Side-chain replacements in a minibinder for a PX domain-containing protein

The target is a PX domain-containing protein from Aphanomyces euteiches.

Target sequence: MTTTPTLQRLLTVRQSSFGDMECSIQGTSLRKCQKSRLGLPEVVFQVRVTIVNRRGWTFHSTLRDVARLHSRLLATVQDNEFTDQLGSLVCPTQPWFGRKNAAVIKGMCCDLDHYLSNLLRICQRFILKATRDEAIAVESTIRSFLNPSTISPMDAKSKDKPI

Starting binder sequence: MSDEEEELRELAIEVYEYFSENGLSAAYVTFSISPDGFELFFPKDFINNLSDEDLEDFFRIAEELLDELEEEFEEEE

A model of the two together, with the target as the first chain:
Amino acid sequence: MTTTPTLQRLLTVRQSSFGDMECSIQGTSLRKCQKSRLGLPEVVFQVRVTIVNRRGWTFHSTLRDVARLHSRLLATVQDNEFTDQLGSLVCPTQPWFGRKNAAVIKGMCCDLDHYLSNLLRICQRFILKATRDEAIAVESTIRSFLNPSTISPMDAKSKDKPI
Amino acid sequence: MSDEEEELRELAIEVYEYFSENGLSAAYVTFSISPDGFELFFPKDFINNLSDEDLEDFFRIAEELLDELEEEFEEEE
């Protein structure tokens, strides 16, 4: 009895799903929190996740959420190569002086798009070489970020166009 | 029920008219209201296709609008 083809198929399917994930930034939002009158508007990004041959989804993320993801991955994996690759990524931050400057605004979507794409690629390559426990931990951490508990499929009524 | 929906629809119309009054077309900008506050969404293609001057005007005006809406909606003393 060869269990290799069945196990290889299961690993390939699982690997293909995570290995085929892509992220892209669809746009940015300015959000004014109702409880913070003196606070600046928060910058929120709409992130699209796609998987080859599967329905994608969107979620909202802040730069703080991205920074938390970065820190959690560094805490999760002790491998030096992974840590070096992840540490070489420039995690985008919102500069407080230039937040209304057009170059800053246009660059933020691009920079975050590049960051998330590279982060995901690093993780996808790492799980191919990692121990089982490390691979599970990294994939779980990424999937938790991509499917936050606050996913809202209920952008209830679109207000895309004026009447 | 319908009173709340009517108020939200009227608010959305005011938001889009605010941009129009400043000479900015907000056809692709999405306004939404959530428990977290008021939100204006700018698609990436919209951002990238605006002139630098118009984009900076949009964000300045968006910030002013969000501040004004927050004041009105809270009825703050």

All structures and binding effects described here are computed predictions, and none has been measured.

Problem. Each round alters the reference, the best binder so far. How does the starting design fare with arginine in place of Glu4, asparagine in place of Tyr16 and leucine in place of Phe59?

Solution. It ranks worse, so the reference stands. Binder positions 4 and 16 make no lasting target contact. Phe59, in the third helix, rests against target Leu30 and Ile105, whereas leucine reaches Leu30 and Lys100. The smaller side chain may cover this hydrophobic patch less well, though the other replacements could also matter.

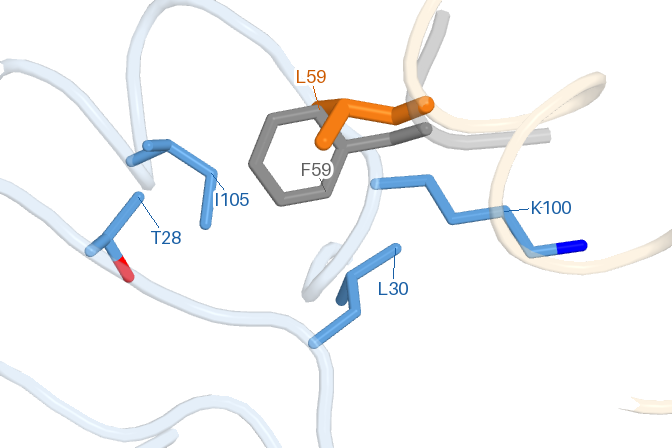
Leucine in place of Phe59 near target Leu30, Lys100 and Ile105, with the old side chain gray, the new one orange and target residues blue. These views use one predicted model apiece and draw its polar contacts as dashes; the text follows the consensus of the predictions, so the two can differ.

Problem. What follows from glutamine in place of Phe31, leucine in place of Glu63 and isoleucine in place of Leu66?

Solution. The variant ranks far worse, with no reliable binding arrangement, and is dropped. In the reference, Glu63 forms salt bridges with target Arg99 and Lys100, which leucine cannot do, and Leu66 lies against target Leu30 and Lys32. Phe31 has no stable target contact but may support the binder's fold.

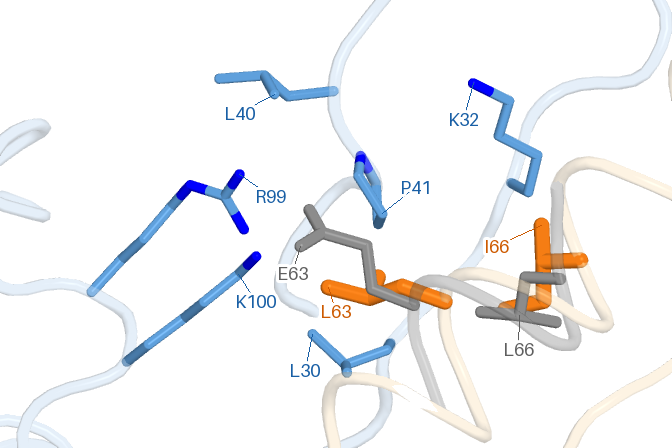
Leucine in place of Glu63 and isoleucine in place of Leu66, overlaid on the reference pose near target Leu30, Lys32, Arg99 and Lys100.

Problem. How does the binder do with valine in place of Phe41, threonine in place of Ser51 and tyrosine in place of Phe73?

Solution. It underperforms badly in silico and cannot be placed confidently, so nothing is kept. Phe41, on the binder's second strand, covers target Gly27, Thr28 and Gln46, while Ser51 and Phe73 only graze the target. Valine may be too small for the surface that glycine leaves open.

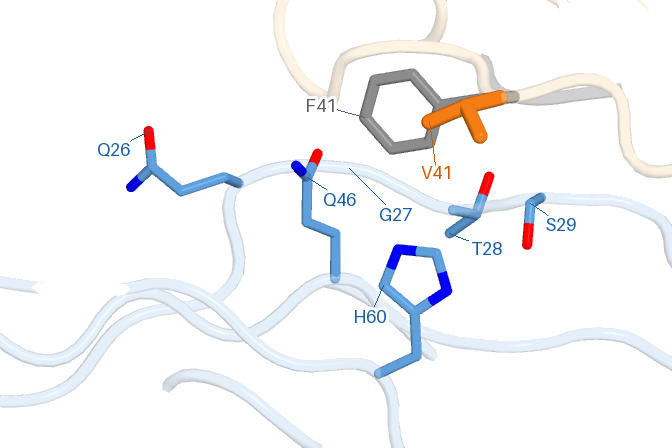
Valine in place of Phe41, near target Gly27, Thr28 and Gln46.

Problem. What comes of phenylalanine in place of Tyr16, alanine in place of Glu39 and leucine in place of Phe59?

Solution. This set ranks far worse and is discarded, its position on the target uncertain. Alanine cannot make the hydrogen bond from Glu39 to target Ser29 and offers less surface to Arg31. That loss may compound the shrinking of Phe59.

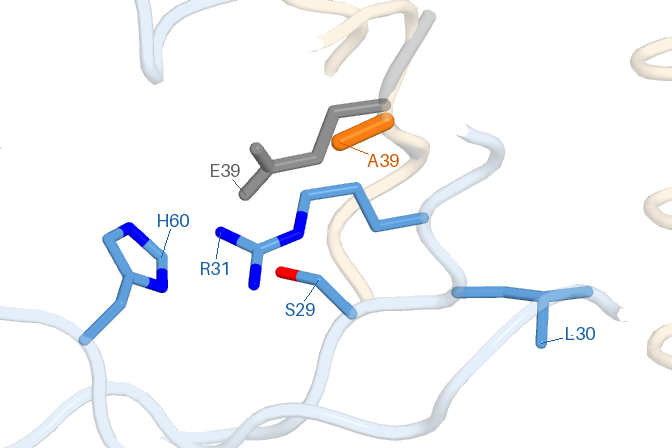
Alanine in place of Glu39, near target Ser29 and Arg31.

Problem. Where does the design rank with tryptophan in place of Tyr16, phenylalanine in place of Val29 and methionine in place of Glu63?

Solution. Far worse than the reference, which stays. No dependable complex emerges. Methionine removes the charge facing target Arg99 and Lys100, but the larger side chains at binder positions 16 and 29, which had no settled target contact, might also strain the fold.

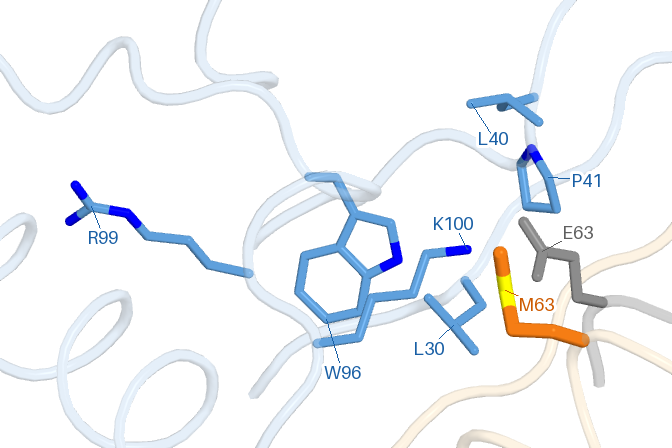
Methionine in place of Glu63, near target Pro41, Arg99 and Lys100.

Problem. What is the effect of isoleucine in place of Thr30, tyrosine in place of Phe31 and glutamine in place of Glu39?

Solution. The result heavily underperforms in silico, lacks a trustworthy pose and is set aside. Glutamine removes a negative charge beside target Arg31 but can still form hydrogen bonds. Thr30 and Phe31, on the binder's first strand, have no consistent target partners, so the contacts leave this large drop unexplained.

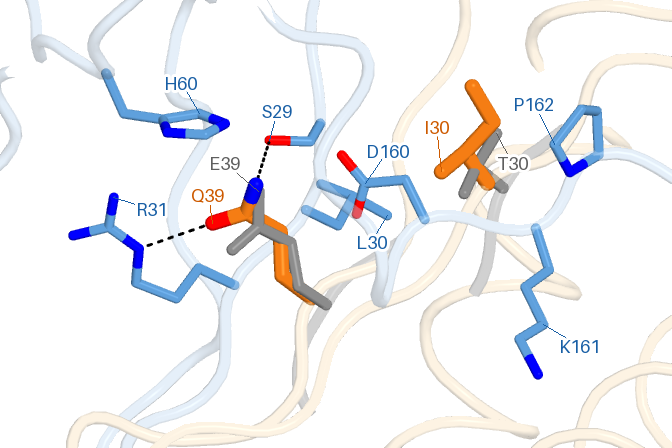
Glutamine in place of Glu39 and isoleucine in place of Thr30, with target Ser29, Arg31 and His60.

Problem. How does the binder fare with glutamine in place of Lys44, asparagine in place of Asp52 and asparagine in place of Glu56?

Solution. It ranks better and becomes the reference. Gln44, in the second helix, keeps the backbone hydrogen bond to target Gln26, loses the bond to Ile25, and settles against Gln26 and Cys109. Asn52 exchanges a salt bridge with target Lys106 for a hydrogen bond, while Asn56 retains the bond to the backbone of target Ala102. Neutral amides seem to suit these sites, though none can be credited alone.

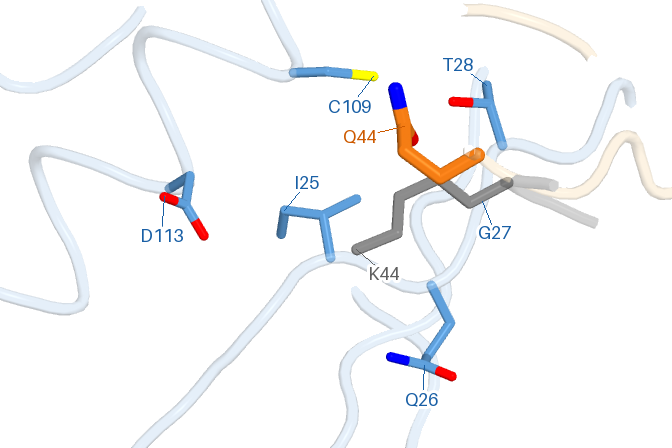
Glutamine in place of Lys44, near target Ile25, Gln26 and Cys109.

Problem. What happens with valine in place of Ile47 and arginine in place of Glu74?

Solution. The pair underperforms in silico and is not retained. Ile47, in the second helix, touches target Thr28 and Lys106, but the shorter valine reaches only Lys106. Arg74 gives up a salt bridge with target Arg37. Either loss could contribute.

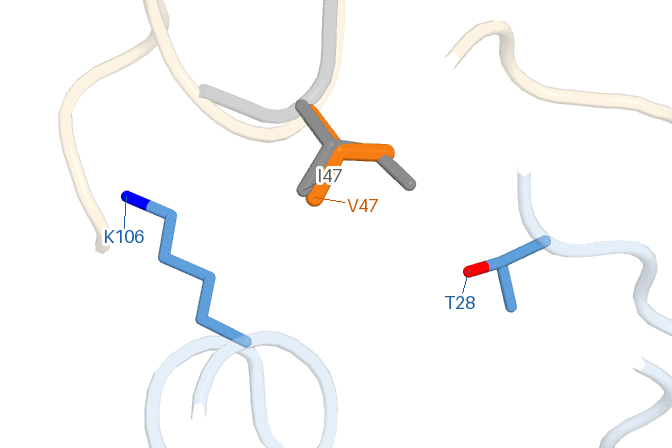
Valine in place of Ile47, near target Thr28 and Lys106.

Problem. How does a variant compare with leucine in place of Phe42, leucine in place of Gln44 and methionine in place of Phe59?

Solution. It ranks about level, so the reference is unchanged. Both leucines preserve their backbone hydrogen bonds, although Leu42 no longer leans on target Leu30. Met59 still reaches target Leu30 and Ile105, suggesting that a long, flexible hydrophobic side chain can stand in for the ring.

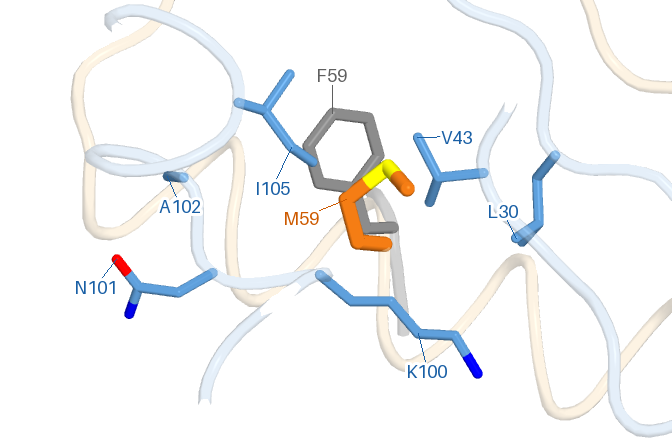
Methionine in place of Phe59, near target Leu30, Ala102 and Ile105.

Problem. What results from lysine in place of Asp36 and leucine in place of Gln44?

Solution. The design ranks worse and is dropped. Loop residue Asp36 forms a salt bridge with target Arg31, whereas lysine puts a like charge there. Leu44 keeps its contact with target Cys109 and also appears in the previous, level round, so repulsion is the likelier cause.

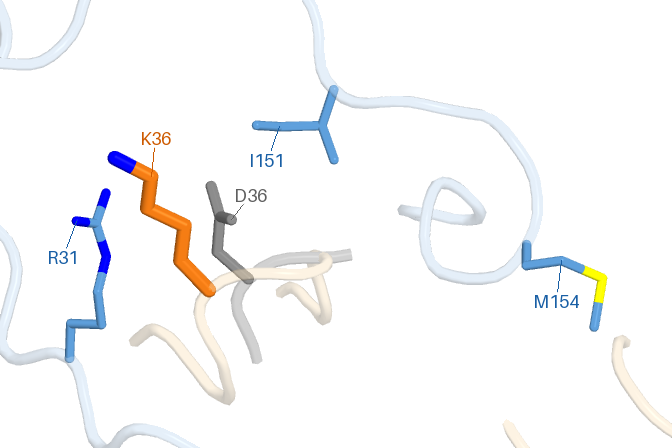
Lysine in place of Asp36, beside target Arg31.

Problem. How does the third helix take phenylalanine in place of Ala62 and tryptophan in place of Leu66?

Solution. The variant underperforms by a wide margin in silico, and the reference remains. Phe62 presses on target Leu30, which alanine only brushed. Trp66 keeps target Lys32 but exchanges Leu30 for Cys33, and binder Phe42 also loses Leu30. The added bulk probably crowds out the existing packing.

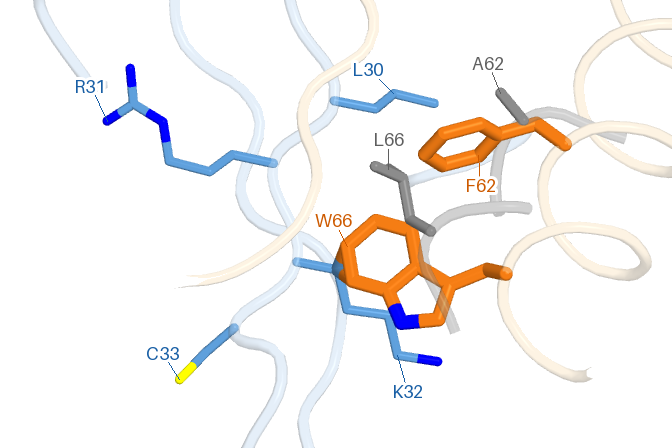
Tryptophan in place of Leu66 and phenylalanine in place of Ala62, near target Leu30, Lys32 and Cys33.

Problem. What follows from tyrosine in place of Phe38, aspartate in place of Phe42 and lysine in place of Glu70?

Solution. With a far worse rank and no credible pose, all are discarded. Aspartate would put a charge where Phe42 meets hydrophobic target Leu30, and Lys70 would turn a salt bridge with target Lys32 into repulsion. Phe38 bonds to that lysine through its backbone, which tyrosine could in principle still do.

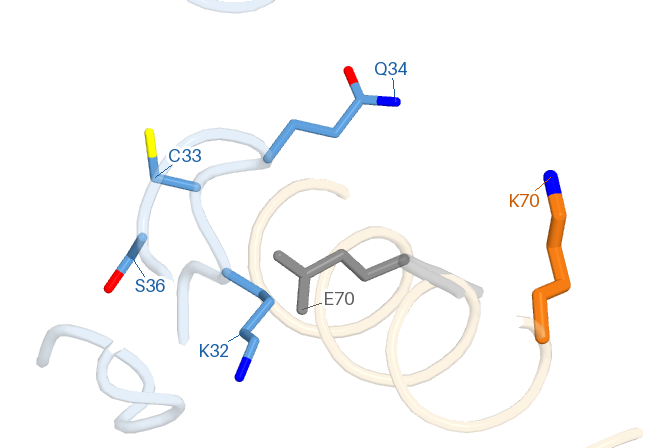
Lysine in place of Glu70, overlaid on the reference pose near target Lys32 and Gln34.

Problem. How does the binder do with alanine in place of Phe42, tyrosine in place of Leu55 and tryptophan in place of Phe59?

Solution. It ranks far worse, finds no convincing position and is not kept. Alanine removes the ring that meets target Leu30. The larger residues at 55 and 59 may not fit against the target helix bearing Ala102 and Ile105.

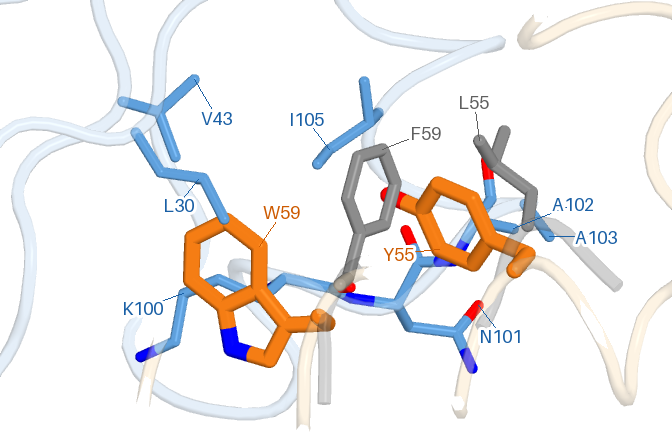
Tryptophan in place of Phe59 and tyrosine in place of Leu55, overlaid on the reference pose near target Leu30, Ala102 and Ile105.

Problem. What comes of serine in place of Glu39, arginine in place of Glu74 and glutamine in place of Glu77?

Solution. This set outperforms the reference in silico and succeeds it. Ser39 gives up a salt bridge with target Arg31 and only skims that strand. Arg74 forms a hydrogen bond to the backbone of target Gln34, despite the like charge of nearby Arg37, while Gln77 has no lasting contact. Binder Glu63 also gains a salt bridge with target Lys100. The credit cannot be divided, but Glu39 is evidently dispensable, and Val47 now looks the likelier liability in the eighth round.

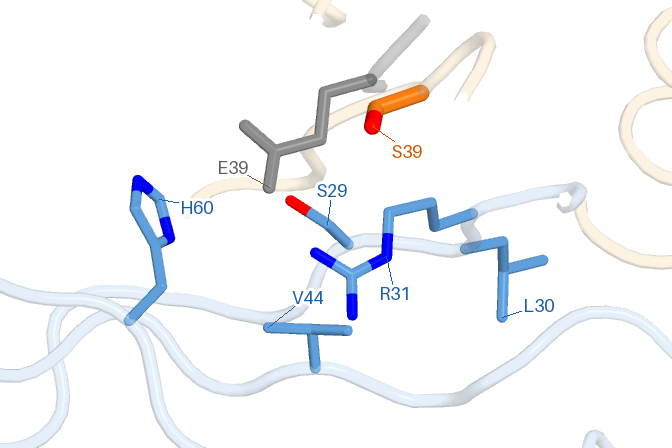
Serine in place of Glu39, near target Ser29, Leu30 and Arg31.

Problem. What is the effect of lysine in place of Glu4, arginine in place of Ile47 and phenylalanine in place of Leu50?

Solution. The design ranks far worse, with no reliable pose, and the reference holds. Ile47 lies against target Lys106, which also takes a hydrogen bond from the backbone of loop residue Leu50. Arginine may repel that lysine, and phenylalanine may distort the loop. Glu4 has no stable target partner.

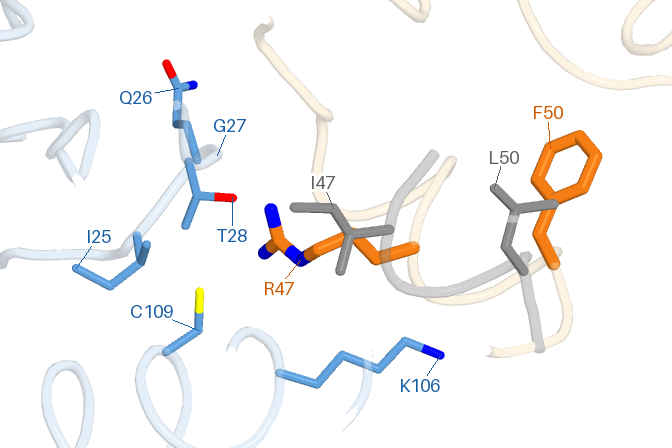
Arginine in place of Ile47 and phenylalanine in place of Leu50, near target Thr28, Lys106 and Cys109.

Problem. How does the binder fare with serine in place of Ala12 and methionine in place of Ile33?

Solution. It outperforms in silico, and both replacements enter the reference. Neither position, in the first helix and first strand respectively, holds a target contact before or after. Binder Asp36 trades its salt bridge with target Arg31 for a backbone hydrogen bond with Gln34. A subtle adjustment of the fold may extend the strand pairing, but the explanation is indirect.

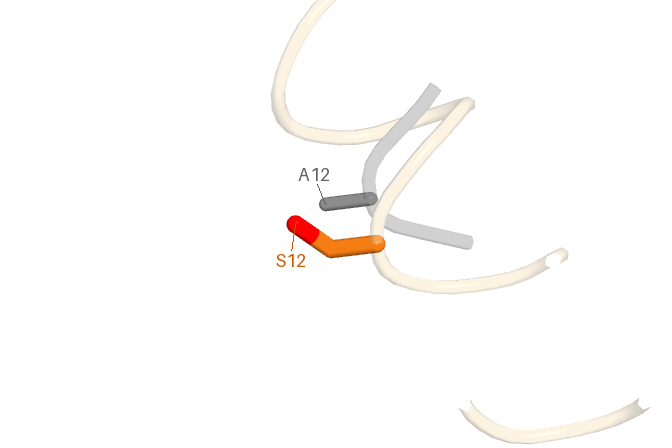
Serine in place of Ala12, with no target residue close enough to be drawn.

Problem. What happens with alanine in place of Pro43 and leucine in place of Phe59?

Solution. The pair ranks far worse and is discarded. Leu59 keeps target Leu30, Asn101 and Ala102 but again misses Ile105. Position 43 only grazes target Gln26 and Gly27 either way, so proline's contribution may be to stiffen the end of the binding strand.

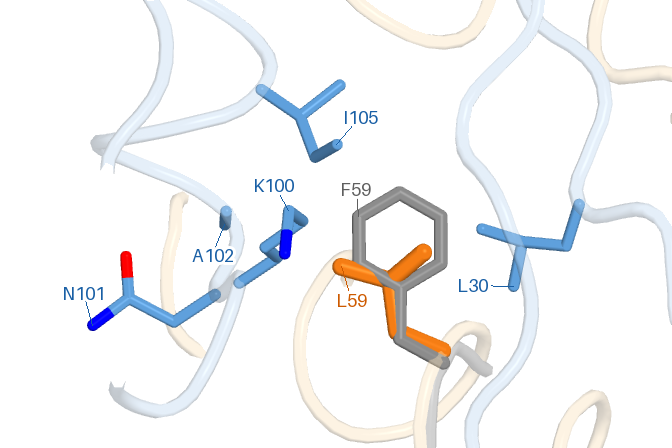
Leucine in place of Phe59, near target Leu30, Asn101, Ala102 and Ile105.

Problem. Where does the design rank with valine in place of Ile47, leucine in place of Phe59 and alanine in place of Glu75?

Solution. Worse, so the reference stays. Val47 scarcely reaches target Lys106, Leu59 loses target Ile105, and position 75 has no steady partner. The drop is milder than in the previous round, which shares Leu59, hinting that losing Pro43 carries its own cost.

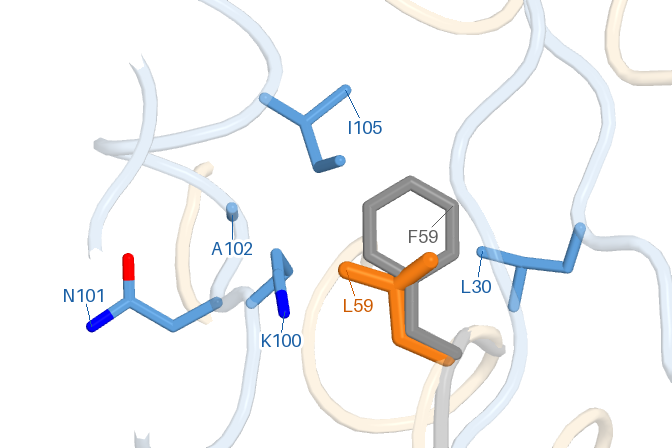
Leucine in place of Phe59, with target Leu30, Lys100, Ala102 and Ile105.

The best design overall comes from the sixteenth round. It ranks far better than the start, has a confidently predicted interface, and carries Ser12, Met33, Ser39, Gln44, Asn52, Asn56, Arg74 and Gln77.

Final binder sequence: MSDEEEELRELSIEVYEYFSENGLSAAYVTFSMSPDGFSLFFPQDFINNLSNEDLNDFFRIAEELLDELEEEFREEQ

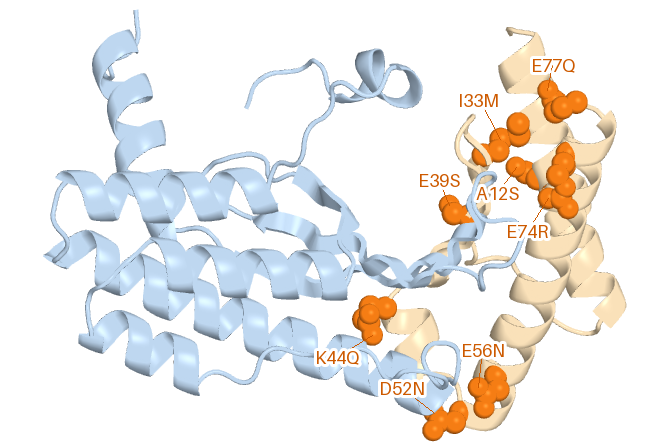
The whole final complex, with the target pale blue, the binder pale orange and side chains that differ from the start as orange spheres.

The predictions favor a binder that pairs along the target's strand, with the backbones of binder residues 36, 38, 40, 42 and 44 bonded to target Gln34, Lys32, Leu30, Thr28 and Gln26. They favor phenylalanine at 41 over target Gly27, proline at 43, and well-fitted hydrophobic side chains at 42, 59 and 66 around target Leu30. Position 59 appears to need enough reach for target Ile105, as phenylalanine or methionine provides, and isoleucine seems preferable to valine at 47.

Among polar residues, the predictions favor neutral amides at binder positions 44, 52 and 56, and retaining Glu63 near target Lys100 and Asp67 and Glu70 near target Lys32. Since every round combines replacements, these preferences remain inferences. The changes to avoid are positive charge at 36, 47 or 70, alanine or aspartate at 42, valine at 41, leucine at 59, uncharged hydrophobic residues at 63, and extra bulk at 55, 59, 62 or 66.